The starting design is a 116-residue nanobody set against a DUF7344 domain-containing protein from Haloprofundus, of which the sequence shown may be a single domain.

Target: MTHDDTRTTEAIPPRVQLNGVFVTLASTTRRWLLLDLIERSPREERTVSEELAAVWGVDRGRVQTQLRHVHLPKLVAAGYVQWDETTGEIRRGPALSEVEPVLQLLDDNADSLPGRWP

Starting nanobody: QVQLQESGGGLVQAGGSLRLSCAASGNVSSIYKYGWYRQAPGKEREFVAGIEGGSTDYADSVKGRFTISRDNAKNTVYLQMNSLKPEDTAVYYCAAVTSRRERAYWGQGTQVTVSS

Predicted structure:
Amino acid sequence: MTHDDTRTTEAIPPRVQLNGVFVTLASTTRRWLLLDLIERSPREERTVSEELAAVWGVDRGRVQTQLRHVHLPKLVAAGYVQWDETTGEIRRGPALSEVEPVLQLLDDNADSLPGRWP
Amino acid sequence: QVQLQESGGGLVQAGGSLRLSCAASGNVSSIYKYGWYRQAPGKEREFVAGIEGGSTDYADSVKGRFTISRDNAKNTVYLQMNSLKPEDTAVYYCAAVTSRRERAYWGQGTQVTVSS
Repeated sequence: MTHDDTRTTEAIPPRVQLNGVFVTLASTTRRWLLLDLIERSPREERTVSEELAAVWGVDRGRVQTQLRHVHLPKLVAAGYVQWDETTGEIRRGPALSEVEPVLQLLDDNADSLPGRWP
Repeated sequence: QVQLQESGGGLVQAGGSLRLSCAASGNVSSIYKYGWYRQAPGKEREFVAGIEGGSTDYADSVKGRFTISRDNAKNTVYLQMNSLKPEDTAVYYCAAVTSRRERAYWGQGTQVTVSS
């Protein structure tokens, strides 16, 4: 099986699947972080958690727990983020450029969205 | 850009009062909420008080003792701290959050020391 590489030709062509994009973007925290990384990368996990704590009006530790256990794993799995768990460094992932046009479209039309953007 | 400058910290005896000020400058029209946070040595930065559109919120440890307020004409937010305890000793930071991109901006902090 593995020596017959036709299994990869049965896979869906490599392109961003739109449903997966919107599932990943169904979190203010994840949209905030992706927009931030588009503007500046790398970021430091402690600094990001301090900024998000201010955005949500909560303790930094609560934000860091959600970031490490929920949000960063999802973003890494989608290829949007690279995360060094030891150093706390957060960088753009190889697939971020594929979701950036969606984020930009939403950002450009933020006044038409329900509620506060991101 | 938003810049924040805290003032009003100092040394005070337990039971005393202090009022902190945080003056905002720069793109202040984009700020929709302010907060006060504090960080004691060896501890994590924790939420103290926030103000958004007339609504206020407080950490349980300061409810009834601290009051956040703002003066929109001066672009200044205040933290009135009464019945101070040694446990309130920390560096106090002002934060502002803007409405677009929800960027957070921080002051440099002001030291509050409560002696018994």

All structures and binding effects here are computed rather than measured, so they may be mistaken. Numbering is sequential along each chain, not by an antibody scheme.

The nanobody sits with its framework along the target's Ala53 to Arg60 stretch, where a helix runs into a loop. Binder Tyr37, Phe47 and Trp106 line this stretch, and binder Glu44 forms salt bridges with target Arg46 and Arg60. CDR3 reaches target Trp32, Glu39, Val55 and Asp107, while all three CDRs meet Arg116 near the target's C terminus.

Each step makes substitutions in the incumbent, the best design so far, and is compared with it.

## Step 1: CDR1 neighbours

What happens when Y32S/K33F shrinks one CDR1 side chain and makes the next aromatic?

Prediction: The pair is expected to weaken binding greatly. Binder Tyr32 rests against target Arg116, and binder Lys33 touches target Val55 and hydrogen-bonds to its backbone. Serine lacks the ring and phenylalanine has no side-chain donor, so either loss could matter. The variant has no reliable placement on the target, and the starting design stays.

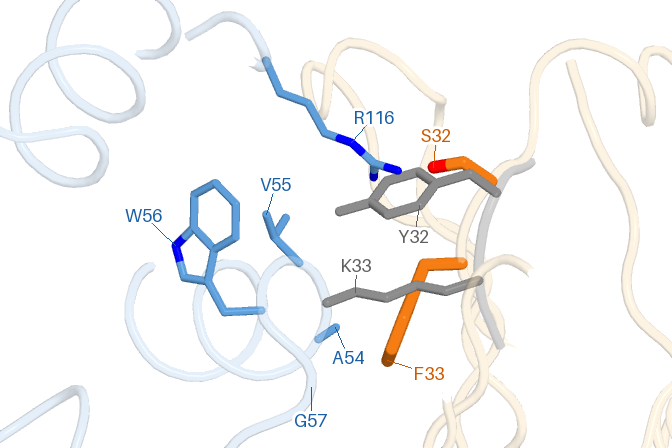
Y32S/K33F is shown near target Val55 and Arg116, with old side chains gray, new ones orange and target residues blue. Only one of the repeated predictions is pictured each time, with dashes for its possible hydrogen bonds; a bond that most other predictions lack is treated as absent in the text.

## Step 2: Position 103

How does the design respond to R103S in CDR3?

Prediction: This single substitution is predicted to weaken binding sharply. Binder Arg103 forms a salt bridge with target Glu39, although it also lies near the like-charged target Arg40. With serine, no dependable pose emerges, which suggests that the bridge is worth more than the repulsion costs. Arginine stays.

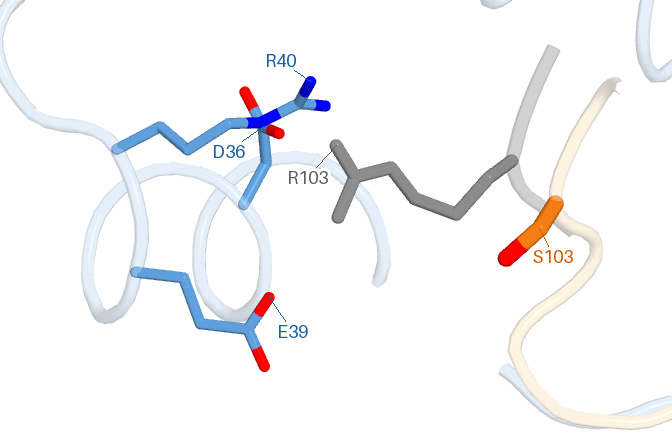
R103S is shown beside target Asp36, Glu39 and Arg40.

## Step 3: Position 100

What about the same exchange three residues earlier, R100S?

Prediction: It is predicted to strengthen binding, and the variant becomes the incumbent. Binder Arg100 hydrogen-bonds to the backbone of target Asp107, whereas Ser100 makes no lasting contact. Elsewhere, binder Arg45 gains a backbone-to-backbone hydrogen bond with target Arg60. Releasing the long side chain may let the nanobody settle differently.

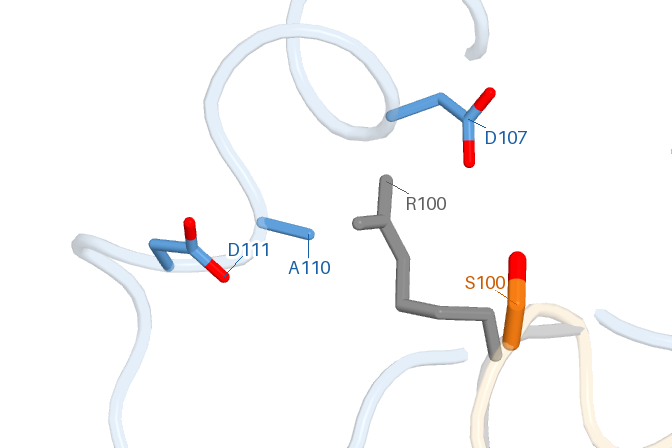
R100S is shown near target Asp107, Ala110 and Asp111.

## Step 4: All three loops

Where does V28T/S55R/E102N, one substitution in each CDR, take the design?

Prediction: The trio is expected to strengthen binding, and all three are carried forward. Binder positions 28 and 55 have no steady hold on the target before or after. Asn102 keeps the glutamate's backbone hydrogen bond to target Trp32 and its contact with target Val55, but gives up the Arg116 salt bridge and the packing against Arg116 and Pro118. A neutral residue may suit this partly hydrophobic spot, though no substitution can be credited alone.

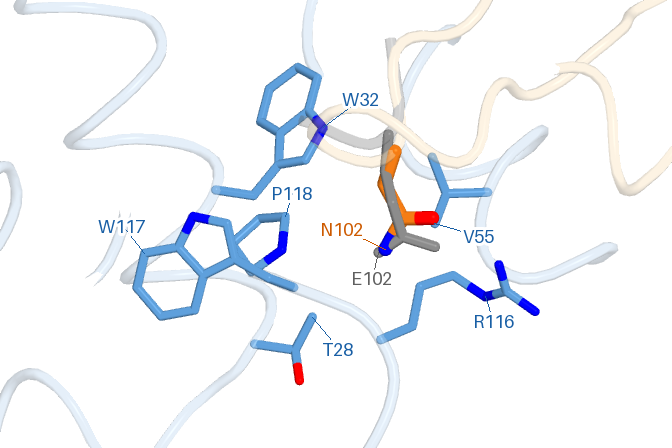
E102N is shown among target Trp32, Val55, Arg116 and Pro118.

## Step 5: Positions 33, 102 and 103

What follows from K33I/N102M/R103E, which adds two hydrophobic residues and reverses a charge?

Prediction: The combination is predicted to weaken binding severely and is dropped. Its pose is too uncertain to read new contacts from. Isoleucine cannot make binder Lys33's hydrogen bond to target Val55, and Glu103 would offer an acid to target Glu39. Either is a plausible cause, and the effect of Met102 cannot be separated.

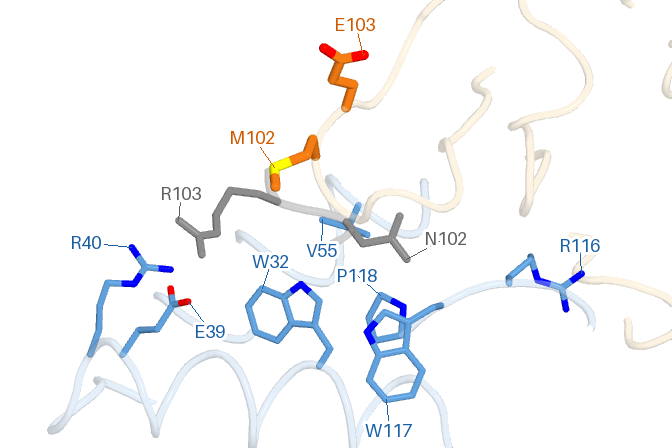
N102M and R103E are shown with target Trp32, Glu39, Arg40 and Val55.

## Step 6: Two aspartates

How does CDR3 fare with R101D/N102D?

Prediction: The model expects this to weaken binding greatly, so the incumbent stands. Binder Arg101 forms salt bridges with target Glu39 and Asp107 and a backbone hydrogen bond with target Trp32; Asp101 keeps none of them. Asp102 gains a salt bridge with target Arg116, to which binder Tyr32 now hydrogen-bonds. The framework, however, loses its Arg45 bond to target Arg60 and its Trp106 contact with target Glu50. An acid facing two target acids is the likeliest problem.

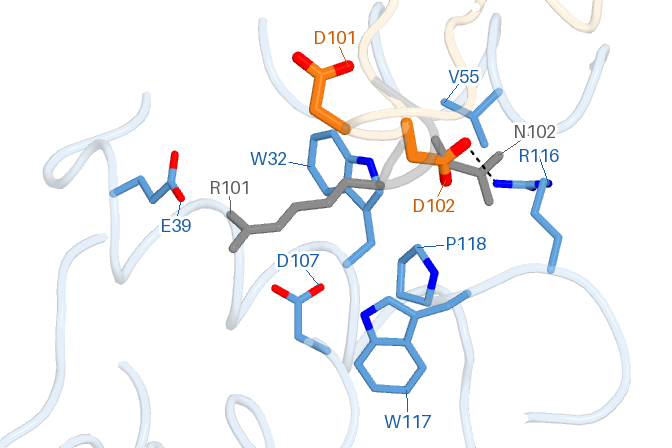
R101D/N102D is shown with target Trp32, Glu39, Asp107 and Arg116.

## Step 7: Positions 32 and 103

What does Y32Q/R103Y do, removing one tyrosine and adding another?

Prediction: It is predicted to weaken binding by a wide margin and is set aside. Binder Gln32 still lies against target Arg116, and binder Tyr103 hydrogen-bonds to target Glu39. Binder Lys33 and Arg101 even add contacts, with target Val55, Leu35 and Trp117. In line with step 2, a neutral hydrogen bond may be a poor replacement for the salt bridge, though Gln32 could contribute.

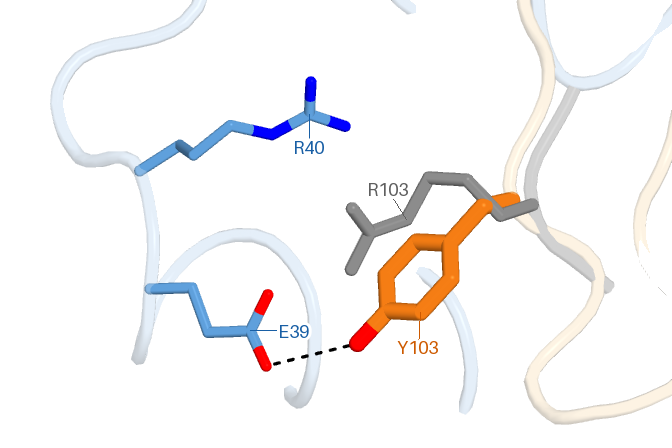
R103Y is shown beside target Glu39 and Arg40.

## Step 8: Positions 100 and 102

What comes of S100I/N102E, which returns the original glutamate to position 102?

Prediction: The pair is expected to weaken binding substantially and is not kept. Binder Ile100, like the serine, makes no stable contact. Glu102 restores the salt bridge with target Arg116, and binder Arg101 gains contact with target Leu35. These gains do not explain the outcome. Together with step 4, it hints that asparagine suits position 102 better, but neither step isolates that exchange.

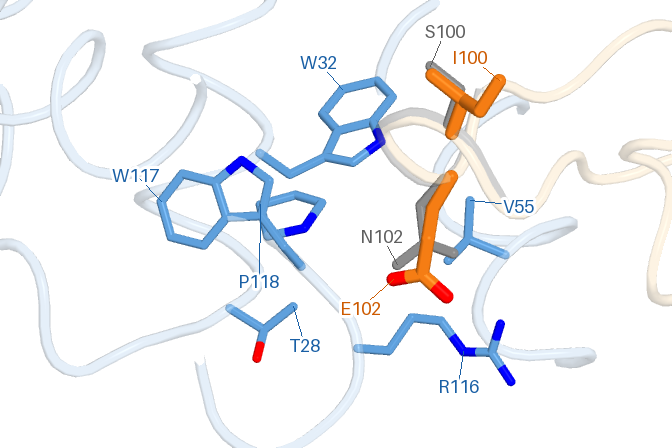
S100I/N102E is shown near target Trp32, Val55 and Arg116.

## Step 9: Two rings

How does the design take Y32W/S99H?

Prediction: These substitutions are predicted to weaken binding, and the incumbent remains. Binder Trp32 leans on target Arg116 as the tyrosine does. Binder Ser99 only grazes target Arg116 and Trp117, whereas His99 hydrogen-bonds to Arg116, and binder Asn102 gains contact with target Pro118. The contacts offer no clear reason for the decline.

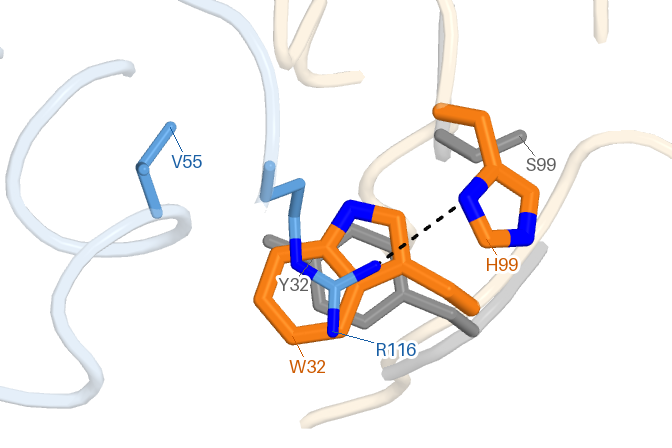
Y32W/S99H is shown near target Val55 and Arg116.

## Step 10: Glycine at 102

What if N102G removes a side chain altogether?

Prediction: On its own, it is expected to weaken binding greatly, so asparagine stays. Binder Gly102 keeps the backbone hydrogen bond to target Trp32 but loses contact with target Val55, and binder Arg45 loses its bond to target Arg60. The side chain appears to matter, perhaps by filling space beside Val55 or by limiting the loop's flexibility.

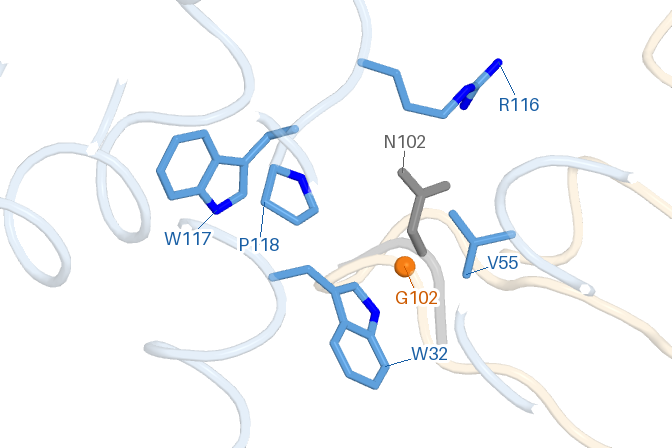
N102G is shown among target Trp32, Val55 and Arg116.

## Step 11: The ends of CDR3

What is the effect of enlarging two small residues with V97F/A104N?

Prediction: The pair is predicted to weaken binding sharply and is discarded. Binder Val97 nestles against target Ala54 and Val55, and binder Ala104 against target Glu51, all on one helix. The variant finds no convincing position on the target. Crowding against this helix is a reasonable inference, though either substitution could be responsible.

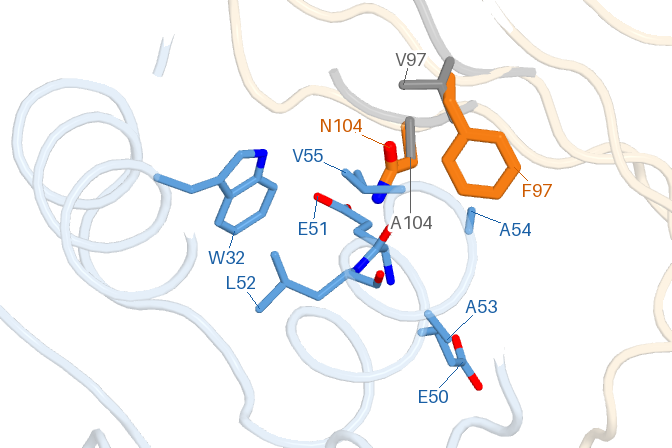
The V97F/A104N variant is laid onto the earlier design's pose, beside target Glu51, Ala54 and Val55.

## Step 12: Positions 101 and 102

What happens when R101H/N102F puts rings side by side in CDR3?

Prediction: The model expects the pair to weaken binding greatly, and neither is kept. Binder Phe102 spreads across target Thr28, Trp32, Val55, Arg116, Trp117 and Pro118. Binder His101 keeps the backbone bond to target Trp32 and hydrogen-bonds to target Asp107, but the salt bridges with Glu39 and Asp107 are gone. As in step 6, losing Arg101 may outweigh what its neighbour gains.

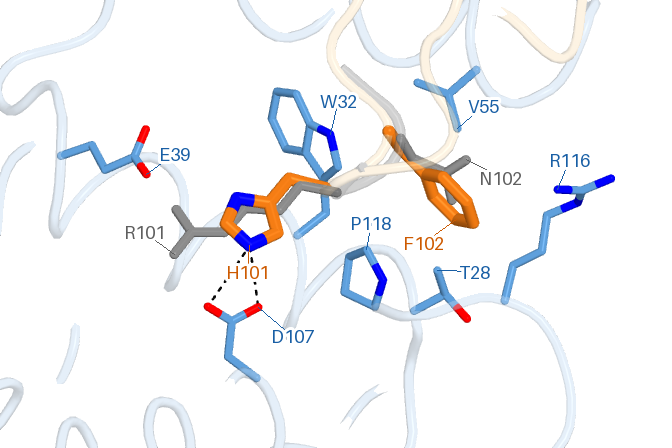
R101H/N102F is shown with target Trp32, Glu39, Val55, Asp107 and Arg116.

## Step 13: Positions 32, 52 and 103

How does Y32F/E52Y/R103P, spread over the three CDRs, compare?

Prediction: It is predicted to weaken binding severely, leaving the incumbent in place. No trustworthy pose is found. The substitutions remove the charges behind two salt bridges, binder Glu52 to target Arg116 and binder Arg103 to target Glu39, and proline also constrains the backbone. Since R103S alone brings a large predicted loss, little can be concluded about binder Phe32 or Tyr52.

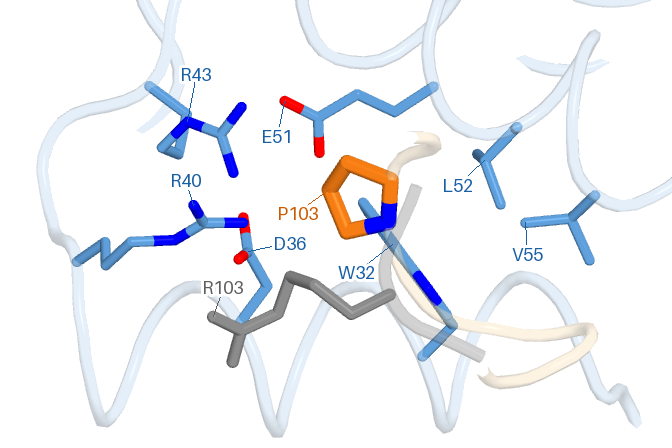
The variant carrying R103P is laid onto the earlier design's pose, near target Trp32, Asp36 and Arg40.

## Step 14: Position 55

What does a charge reversal in CDR2, R55D, do?

Prediction: It is expected to leave binding about the same, and the incumbent keeps its arginine. Neither residue at binder position 55 engages the target steadily, which probably explains why the sign of the charge matters so little.

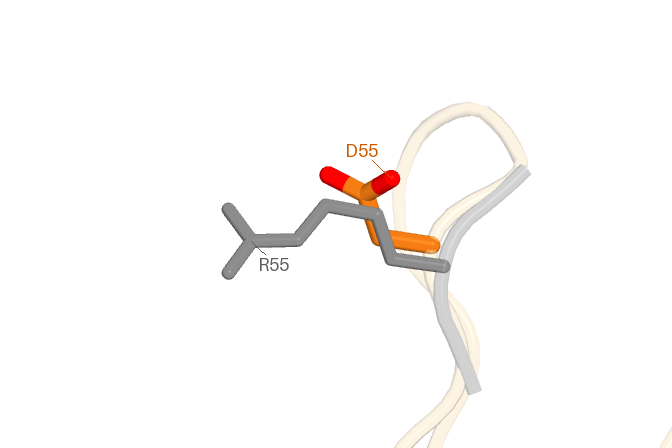
R55D is shown with no target residue close enough to be drawn.

## Step 15: Positions 54 and 100

Where does G54D/S100Y lead, with an acid in CDR2 and a ring in CDR3?

Prediction: The pair is predicted to strengthen binding and becomes the incumbent. Neither binder position has a persistent target contact before or after, so contacts do not account for the gain. An effect on loop shape is possible, but its source cannot be assigned.

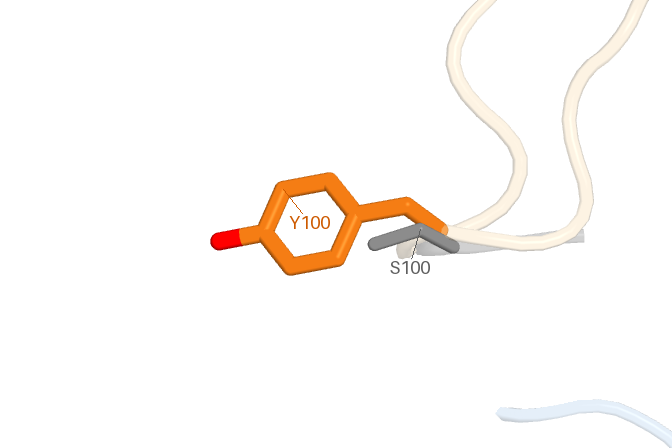
S100Y is shown with no target residue close enough to be drawn.

## Step 16: Position 97

What difference does one extra carbon make in V97I?

Prediction: It is expected to weaken binding, so valine stays. Binder Ile97 touches the same target residues, Ala54 and Val55. More bulk with no new partner suggests a snug site, consistent with step 11.

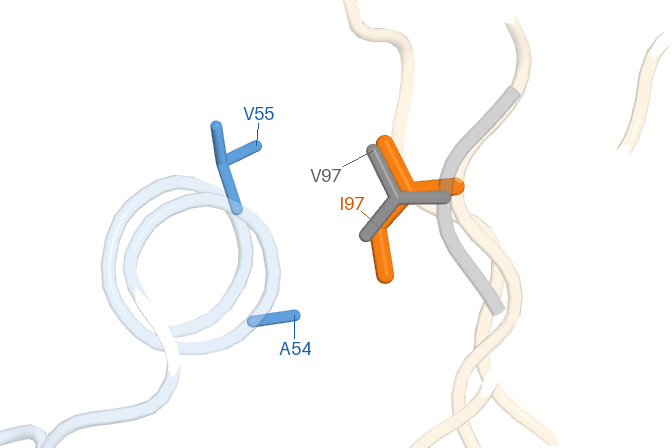
V97I is shown against target Ala54 and Val55.

## What the target wants

The best design comes from step 15 and carries V28T/G54D/S55R/R100Y/E102N. It has a confidently modelled interface and is predicted to bind far more strongly than the starting design.

Final nanobody: QVQLQESGGGLVQAGGSLRLSCAASGNTSSIYKYGWYRQAPGKEREFVAGIEGDRTDYADSVKGRFTISRDNAKNTVYLQMNSLKPEDTAVYYCAAVTSYRNRAYWGQGTQVTVSS

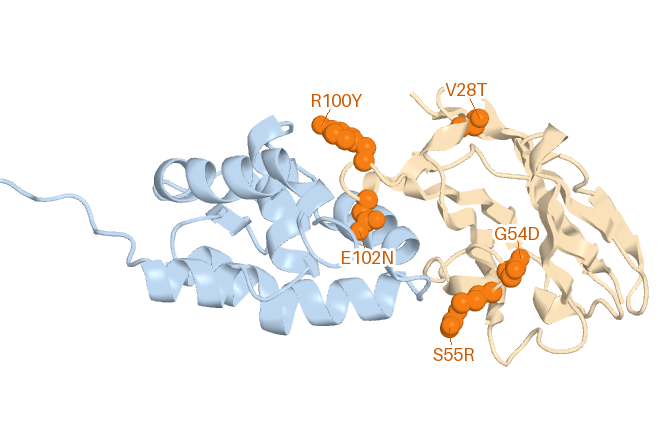
The whole final complex is shown with the target pale blue, the binder pale orange and the side chains that differ from the start as orange spheres.

The predictions favor arginines at binder positions 101 and 103, facing target Glu39 and, for Arg101, also Asp107. Between them they favor a modest, neutral residue such as Asn102, beside target Val55 and Pro118, with its backbone bonded to target Trp32. Against the helix bearing target Glu51, Ala54 and Val55, they favor small side chains: binder Val97 and Ala104.

The best design also keeps binder Lys33 bonded to the backbone of target Val55, and binder Tyr32 and Glu52 at target Arg116, though none is tested alone. Its unaltered framework supplies aromatic packing through Tyr37, Phe47 and Trp106, and salt bridges from Glu44 to target Arg46 and Arg60 and from Arg45 to target Glu50.

The predictions argue against removing either positive charge at 101 or 103, enlarging position 97, placing glycine at 102 or keeping arginine at 100. They also caution against pursuing extra contacts around target Arg116, since every variant that adds them is predicted to bind more weakly than its incumbent.